The surface this antibody covers consists of a short helix bearing both acidic and basic side chains, a neighbouring loop rich in glycine, and a small patch of strand. It belongs to a ribosomal-protein-alanine N-acetyltransferase from Eubacteriales.

Target sequence: MRRYTMKERRETETIFCNGCGKEIKIKDGVIREGLISVEKRWGYFSNKDNEVHRFDLCEECYDRMVSQFVIPVEKENEV

Starting antibody Fv: VH: QVQLVQSGAEVKKPGASVKVSCKASGYTLTKYVIHWVRQAPGQGLEWMGEILPLNDKTNYNEKFKSRVTMTRDTSTSTVYMELSSLRSEDTAVYYCAREEFMIGLVLWGQGTTVTVSS VL: DIQMTQSPSSLSASVGDRVTITCRASQGIFRLLAWYQQKPGKAPKLLIYSADSLQTGVPSRFSGSGSGTDFTFTISSLQPEDIATYYCQQSKGFLVTFGQGTKLEIK

Predicted starting complex, target first:
């Protein structure tokens, strides 16, 4: 969940994790912790056609969600 | 069957430590967060902390943070709670409980009675 | 820390009565509130999660409502087996707090 301020354009003021309700750390306009942000535009073949869903999860909520997947997430090291 | 089985009752002296075990059976330990909750005689429930066994991430109640350690052993499907510098007010039943993501504490252990007396 | 104030601390009611217990958070917790039932000598049992969602296998006479700071737990028609202590629990930000409990007795 996000709250916004208005300047010349809408800017994110605060971010709350949709999973646990914690406030995401932002300092000097920079997100200071791990975060997954989702925007899903649902289409014709969905029961949610014409809907756009948005949410944010902190890293701990992400870890808890994926730990329960039947098929684990694929992981690759880029370095 | 899916269950959490805790270690047996303990009697300790003030200043000692206690380590309570919580063995998961019927499911994969690393998939779920385990919480520890205690209850002193005649008192309410008190949350102590939690651990995600997948990555060892812990969150502790500030009241206990200096004295509590939660660990896991994935090879034995067991989590542990260790409380040090015991005092008489630490006398309680200690529960482990499994969190269902976005729901709550659904699966509970049977409880472990810890008695701290001189 | 977020403190949970539960009211009343005890109550006595007759079979068939509507029972209401309230819980107030010291700050907003969205809908991150659960209700537990505990019978003597037993581990707690989850009844309601996300303020108003009924846990699987829980009778429909149990319900919850509220958001933000003020929450209500209701038993629509009290049954003899509902003798227990009831706890609210908040979980915002992975720091869990229980209310002090409400002991429910049957007259």
């Amino acid at each position: 969940m996000r709250r916004y301020t208005m300047k010349e354009r809408r800017e994110t003021e605060t971010i709350f994790c949709n999973g646990c309700g914690k406030e995401i750390k932002i300092k000097d306009g920079v997100i200071r912790e791990g975060l997954i942000s989702v925007e899903k535009r649902w289409g014709y073949f969905s029961n949610k056609d014409n809907e756009v869903h948005r949410f944010d999860l902190c890293e701990e909520c992400y870890d808890r969600m994926v730990s329960q997947f039947v098929i684990p997430v694929e992981k690759e090291n880029e370095v | 069957q899916v269950q959490l089985v805790q270690s047996g009752a303990e009697v300790k002296k003030p200043g000692a430590s206690v380590k309570v075990s919580c063995k998961a059976s019927g499911y994969t330990l690393t998939k779920y967060v385990i919480h520890w909750v205690r209850q002193a005689p005649g008192q309410g429930l008190e949350w102590m902390g939690e651990i995600l066994p997948l990555n060892d991430k812990t969150n502790y109640n500030e009241k206990f943070k200096s004295r509590v350690t939660m660990t896991r052993d994935t090879s034995t499907s067991t989590v542990y709670m260790e409380l040090s510098s015991l005092r008489s007010e630490d006398t309680a039943v200690y529960y482990c409980a499994r969190e269902e993501f976005m729901i709550g504490l659904v699966l509970w252990g049977q409880g472990t009675t810890v008695t701290v007396s001189s | 820390d977020i403190q949970m104030t539960q009211s009343p601390s005890s109550l006595s009611a007759s079979v068939g009565d509507r029972v209401t217990i309230t819980c107030r958070a010291s700050q907003g917790i969205f809908r991150l509130l659960a209700w537990y039932q505990q019978k003597p000598g037993k581990a707690p049992k989850l009844l309601i999660y996300s303020a108003d969602s009924l846990q699987t296998g829980v009778p429909s006479r149990f319900s919850g409502s509220g958001s933000g700071t003020d929450f209500t737990f209701t038993i629509s028609s009290l049954q003899p087996e509902d003798i227990a202590t009831y706890y609210c629990q908040q979980s915002k930000g992975f720091l869990v707090t229980f209310g002090q409990g409400t002991k429910l007795e049957i007259k």

Nothing here was measured in an experiment; all structures and binding effects are computational predictions. Residues are numbered sequentially along each chain, without an antibody numbering scheme.

In the starting model, target R64 lies at the centre of the interface. Heavy-chain E50 and E99 form salt bridges with it, while heavy-chain V33, L52 and F101 and light-chain F94 surround it. The heavy chain covers most of the helix, and the light chain reaches the loop around target C20. Each candidate is built on, and compared with, the best design so far, called the incumbent.

The first candidate combines heavy-chain K31A and K57P, and it underperforms badly in silico. In the incumbent, K31 in CDR-H1 lies against target S67 and Q68 and makes a backbone hydrogen bond to S67, while K57 in CDR-H2 touches target E60. The candidate cannot be placed reliably, so lost packing and a loop constrained by proline are only possible causes.

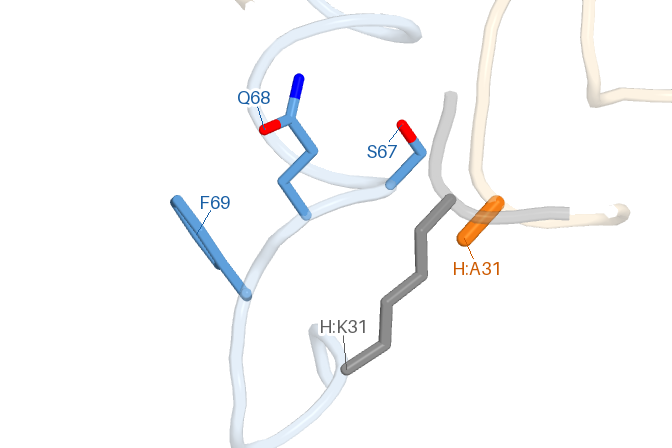
Heavy-chain K31A, laid onto the earlier design's pose near target S67, Q68 and F69, with the old side chain gray, the new one orange and target residues blue. In every panel, a dashed line is a polar contact in that particular model; the discussion ignores those that don't recur across predictions.

Heavy-chain L52I with light-chain F94Y is predicted to impair binding. L52 rests on target D63 and R64, and F94 in CDR-L3 nestles among target C20, C58, E60, C61 and R64. Altered branching or an extra hydroxyl might crowd these sites, but there is no dependable pose to show it.

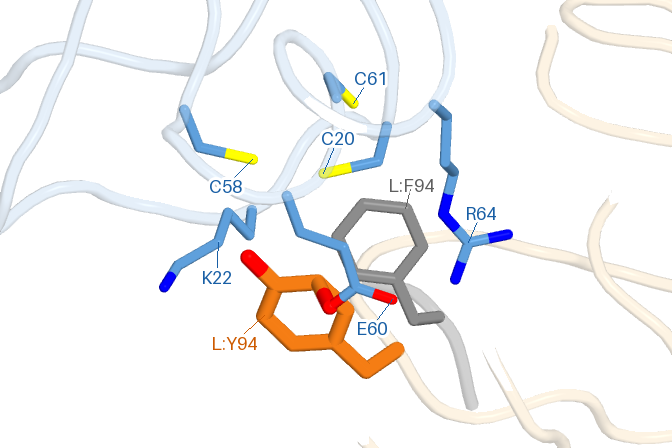
Light-chain F94Y among target C20, C58, E60, C61 and R64.

Pairing heavy-chain L54F with light-chain F94H gives a candidate that outperforms the incumbent in silico. In CDR-H2, L54 reached only target S67, whereas F54 spreads across D63, R64 and S67. H94 keeps most of the old ring's contacts and adds a hydrogen bond to target R64. Heavy-chain K57 also gains a salt bridge to target E60. Broader packing and the new polar contacts may each help, and both mutations are carried forward.

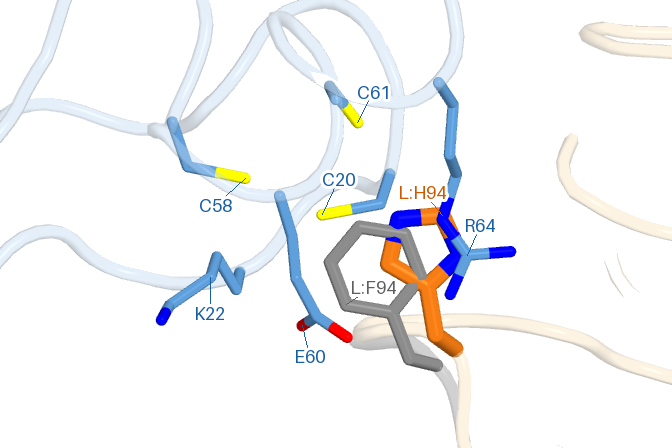
Light-chain F94H with target C20, E60, C61 and R64.

Heavy-chain N59S and F101Y together leave predicted binding about the same. Serine gives up a hydrogen bond to target E60. In CDR-H3, the tyrosine stays on target R64 and M65 but trades C61 for Q68. Gains and losses may cancel, and the incumbent stays.

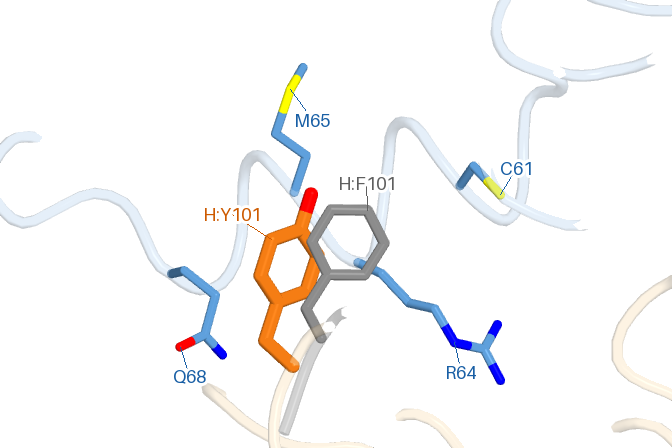
Heavy-chain F101Y beside target C61, R64, M65 and Q68.

With heavy-chain V33D and K57H, the design underperforms in silico. D33 keeps valine's contact with target R64 and adds a salt bridge, but H57 loses the bridge to target E60 and hardly reaches it. Since that arginine already has two acidic partners, a third may not repay the cost of burying its charge.

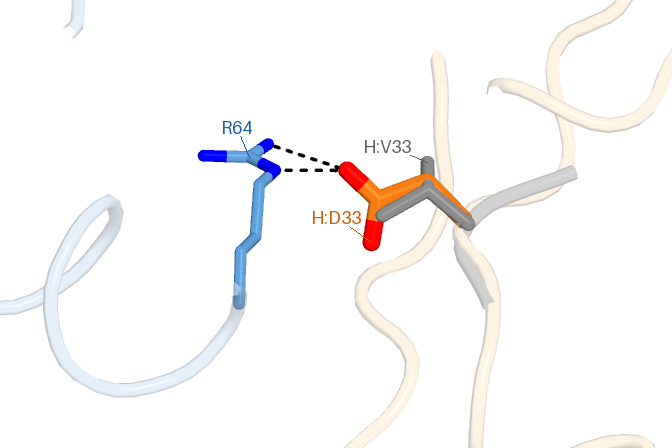
Heavy-chain V33D next to target R64.

Heavy-chain L52Y plus light-chain H94D is predicted to impair binding severely. L52 only grazes the helix in the incumbent, but H94 fits against target C20, E60, C61 and R64. Aspartate would remove that ring and put a negative charge near target E60. Without a trustworthy pose, the tyrosine cannot be excluded as a cause.

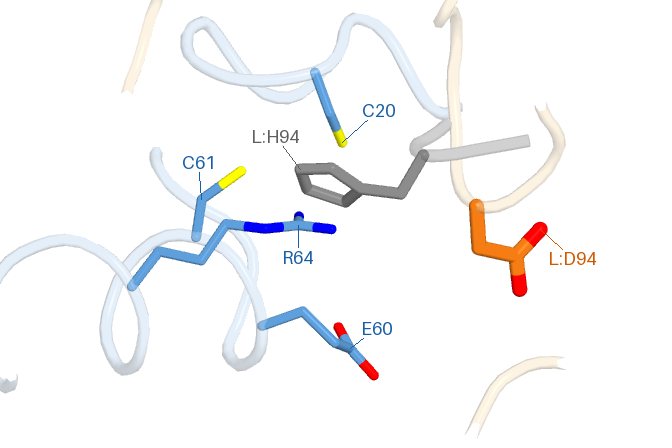
Light-chain H94D amid target C20, E60, C61 and R64.

Light-chain G93V makes no appreciable difference in silico and is not kept. The hydrogen bond to target C20 runs between backbones and survives the larger side chain. Valine adds contact with target K22, while light-chain K92 loses contact with target G21, an apparently even trade.

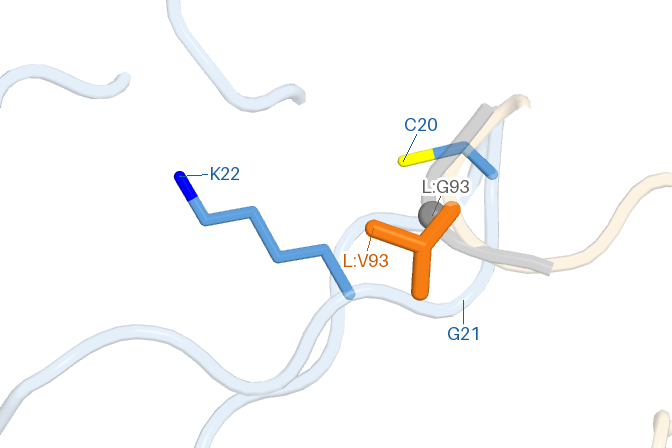
Light-chain G93V alongside target C20, G21 and K22.

The candidate carrying heavy-chain L52I and F54K is computed to be on a par with the incumbent, which remains. Position 52 stays marginal, and K54 gives up the ring's helix contacts and sits near the like charge of target K75. The contacts do not explain why this costs so little.

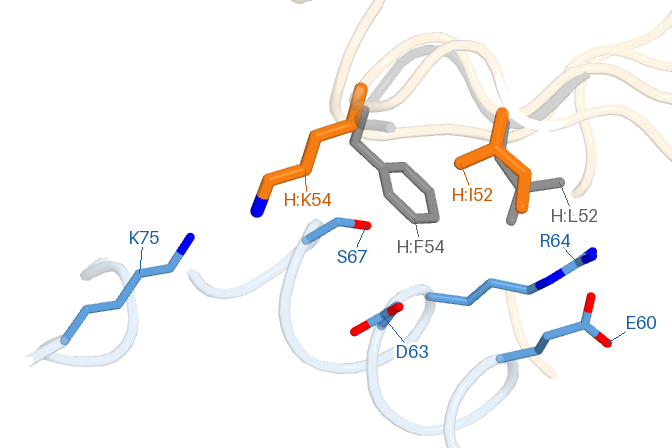
Heavy-chain F54K and L52I with target E60, D63, R64, S67 and K75.

Light-chain F30Y and L32W, both in CDR-L1, underperform by a wide margin in silico. W32 extends leucine's contact with target C20 to G19 and G21 and hydrogen-bonds to the G19 backbone. Y30, however, loses phenylalanine's hold on target M1, F16 and G21. That largely nonpolar patch may matter more than the added loop contacts, though either mutation could be what dislodges the ring.

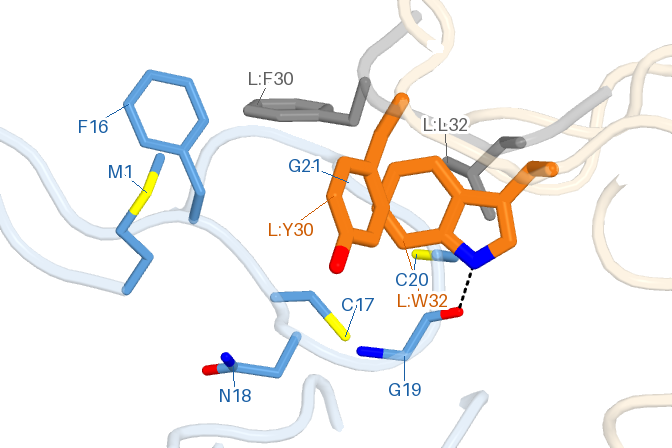
Light-chain L32W and F30Y near target M1, F16, G19, C20 and G21.

Combining light-chain F30R and G93L is predicted to impair binding. L93 behaves like the earlier valine, keeping the backbone bond and touching target K22. Suspicion therefore falls on R30, which leaves the nonpolar patch and brings a positive charge close to target R3.

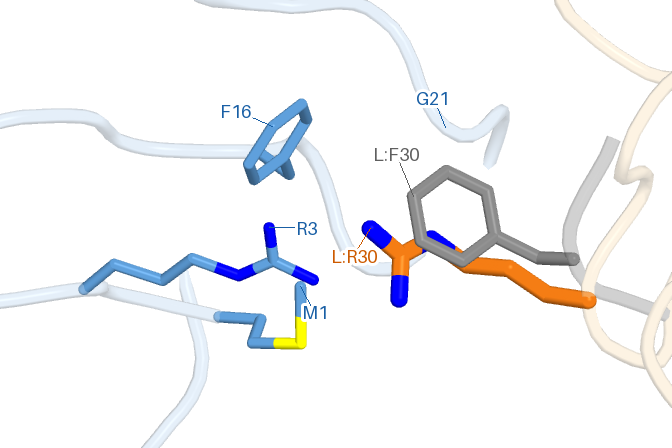
Light-chain F30R with target M1, R3, F16 and G21.

Next come heavy-chain F54R and F101D, which underperform in silico. R54 hydrogen-bonds to target S67 and D101 to target Q68, but the two rings' packing across target C61, D63, R64 and M65 disappears. Hydrogen bonds that compete with water are probably a poor substitute for that buried surface.

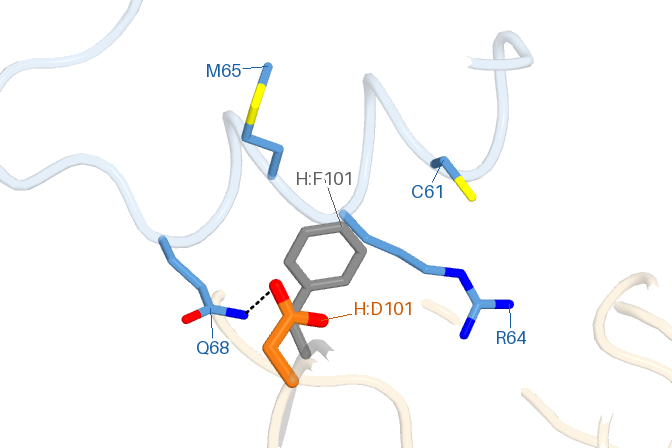
Heavy-chain F101D near target C61, R64, M65 and Q68.

For heavy-chain E50H with light-chain H94L, the prediction is sharply impaired binding. The mutations remove two polar partners of target R64, one supplying a salt bridge and the other a hydrogen bond. Losing both may be too much, but the modelled complex is too uncertain to reveal the new contacts.

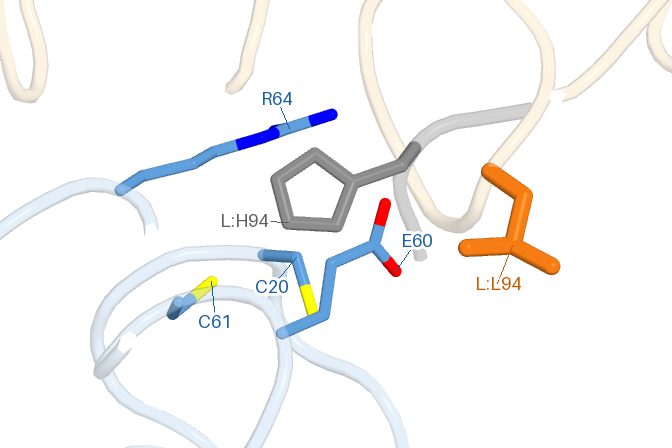
Light-chain H94L beside target C20, E60, C61 and R64.

Light-chain S91H is essentially neutral in silico and is left behind. Serine and histidine alike only brush target C20, so the larger side chain seems to find nothing new to hold.

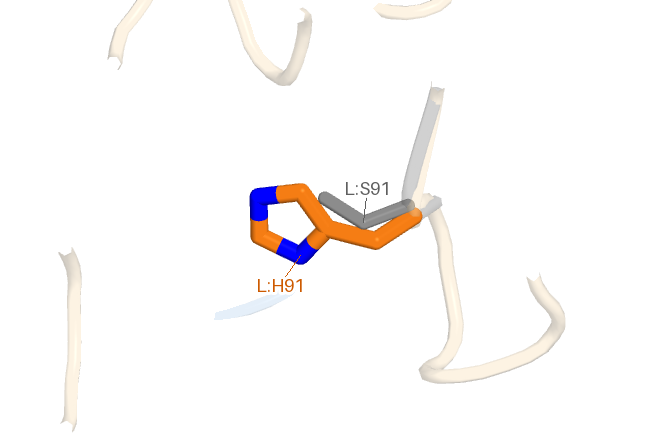
Light-chain S91H, with no target residue near enough to draw.

On its own, heavy-chain N55G is predicted to impair binding. Asparagine makes only glancing contact with target D63 in the incumbent, and glycine has no lasting contact. Heavy-chain F101 also slips off target C61. So small a direct loss suggests that glycine may additionally loosen CDR-H2.

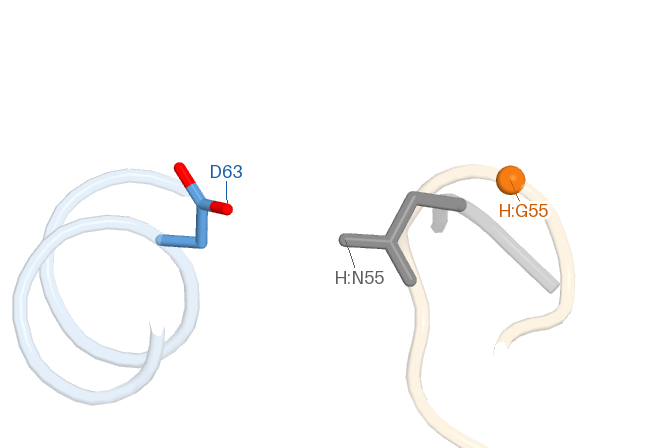
Heavy-chain N55G next to target D63.

Heavy-chain E50Y together with light-chain L95R is predicted to improve binding. E50 formed a salt bridge with target R64 but also sat close to the negative charge of target E60. Tyrosine instead lies against E60 and hydrogen-bonds to it, while heavy-chain E99 gains packing with the target arginine. Relief of repulsion is a plausible reason. Neither residue at light-chain position 95 holds onto the target, though arginine could act indirectly. Both mutations join the incumbent.

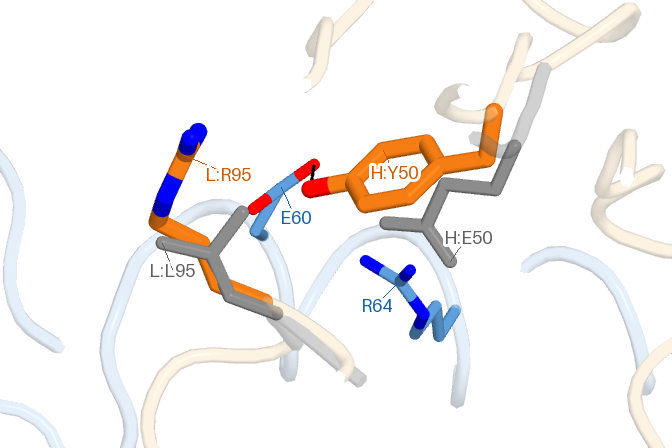
Heavy-chain E50Y and light-chain L95R with target E60 and R64.

The single mutation heavy-chain L52F outperforms this incumbent in silico and is adopted. Leucine scarcely reached target E60, whereas phenylalanine lies across target D63, R64 and S67. Neighbouring heavy-chain F54 also gains contact with target V66. Fuller coverage of the helix apparently outweighs the loss of the hydrogen bond from heavy-chain Y50 to target E60.

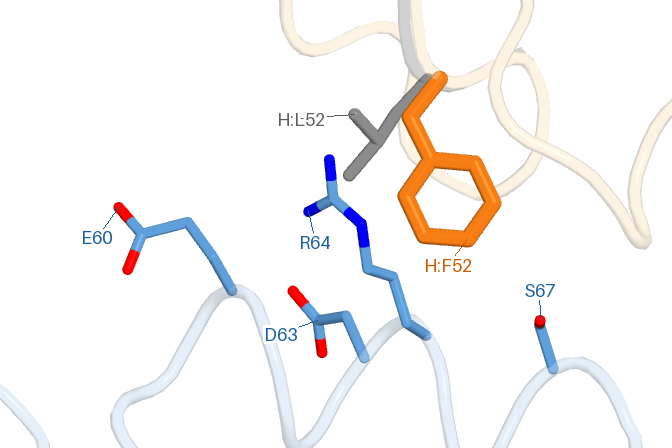
Heavy-chain L52F among target E60, D63, R64 and S67.

Predicted binding is impaired by heavy-chain Y50P. The tyrosine now only skims target E60 and R64, and proline makes no persistent contact. Heavy-chain F54 also loses target V66, suggesting that Y50 supports the shape of CDR-H2 or that proline distorts its backbone.

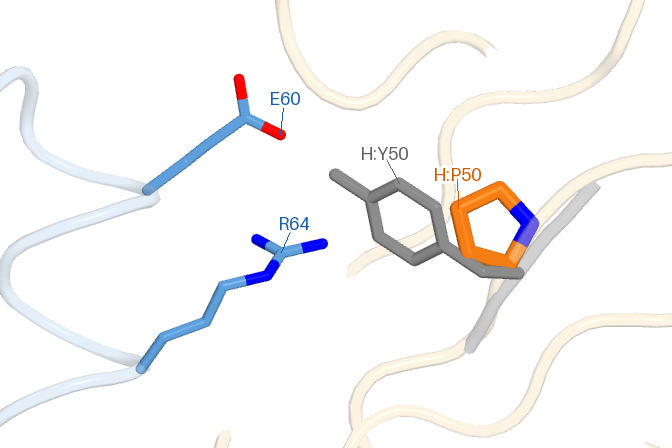
Heavy-chain Y50P near target E60 and R64.

A candidate with heavy-chain V33T and F101Y underperforms in silico. Threonine keeps valine's packing and adds a hydrogen bond to target R64, while tyrosine retains target R64 and M65 but loses C61. Each puts a hydroxyl where a nonpolar group may fit better, although their effects cannot be separated.

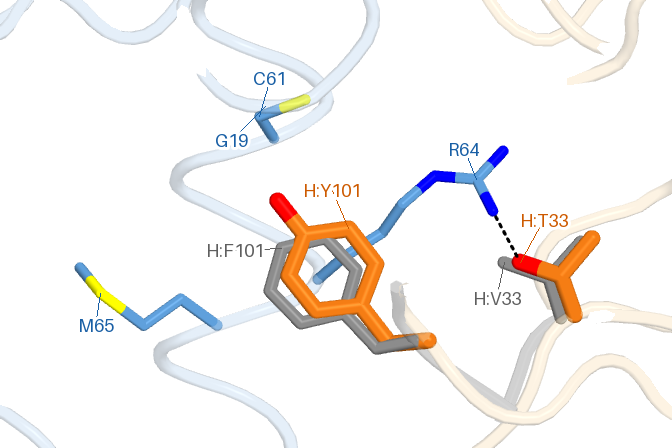
Heavy-chain F101Y and V33T with target G19, C61, R64 and M65.

The best design overall carries heavy-chain E50Y, L52F and L54F with light-chain F94H and L95R. It far outperforms the starting antibody in silico, and its interface is modelled with confidence.

Final sequence: VH: QVQLVQSGAEVKKPGASVKVSCKASGYTLTKYVIHWVRQAPGQGLEWMGYIFPFNDKTNYNEKFKSRVTMTRDTSTSTVYMELSSLRSEDTAVYYCAREEFMIGLVLWGQGTTVTVSS VL: DIQMTQSPSSLSASVGDRVTITCRASQGIFRLLAWYQQKPGKAPKLLIYSADSLQTGVPSRFSGSGSGTDFTFTISSLQPEDIATYYCQQSKGHRVTFGQGTKLEIK

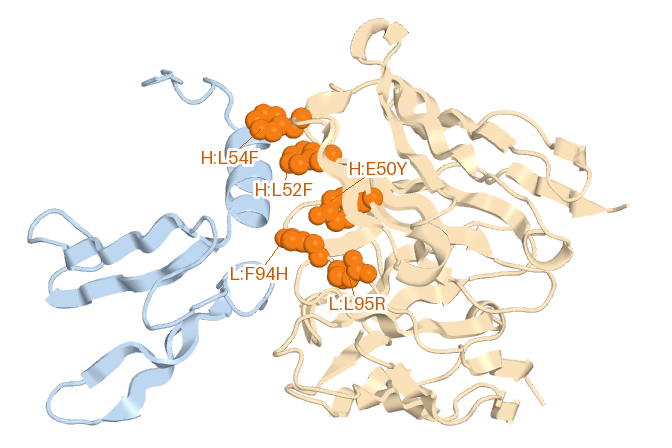
The whole final complex, with the target pale blue, the antibody pale orange and the side chains that differ from the start as orange spheres.

Against this target, the predictions favor aromatic cover over the helix, with a few well-placed polar contacts. Phenylalanines at heavy-chain 52, 54 and 101 span target C61 to S67. The evidence is cleanest at 52, where the mutation stands alone, and weaker at 54, where lysine is tolerated in one pairing. Target R64 is best served by a salt bridge from heavy-chain E99, a hydrogen bond from light-chain H94 and nonpolar contact from heavy-chain V33. Near target E60, a neutral tyrosine at heavy-chain 50 is favored over glutamate, at least alongside light-chain R95.

At the loop and strand, the models favor keeping light-chain F30 on target M1 and F16. The backbone bond from light-chain 93 to target C20 persists with larger side chains, but extra bulk at light-chain 91 or 93 brings no predicted gain. The predictions argue against proline at heavy-chain 50 and glycine at heavy-chain 55. Less directly, through paired mutations, they also argue against proline at heavy-chain 57, polar residues at heavy-chain 33, and removing the rings at heavy-chain 101 or light-chain 30 and 94. An added hydrogen bond or salt bridge is no guarantee of better predicted binding, especially when existing packing is lost with it.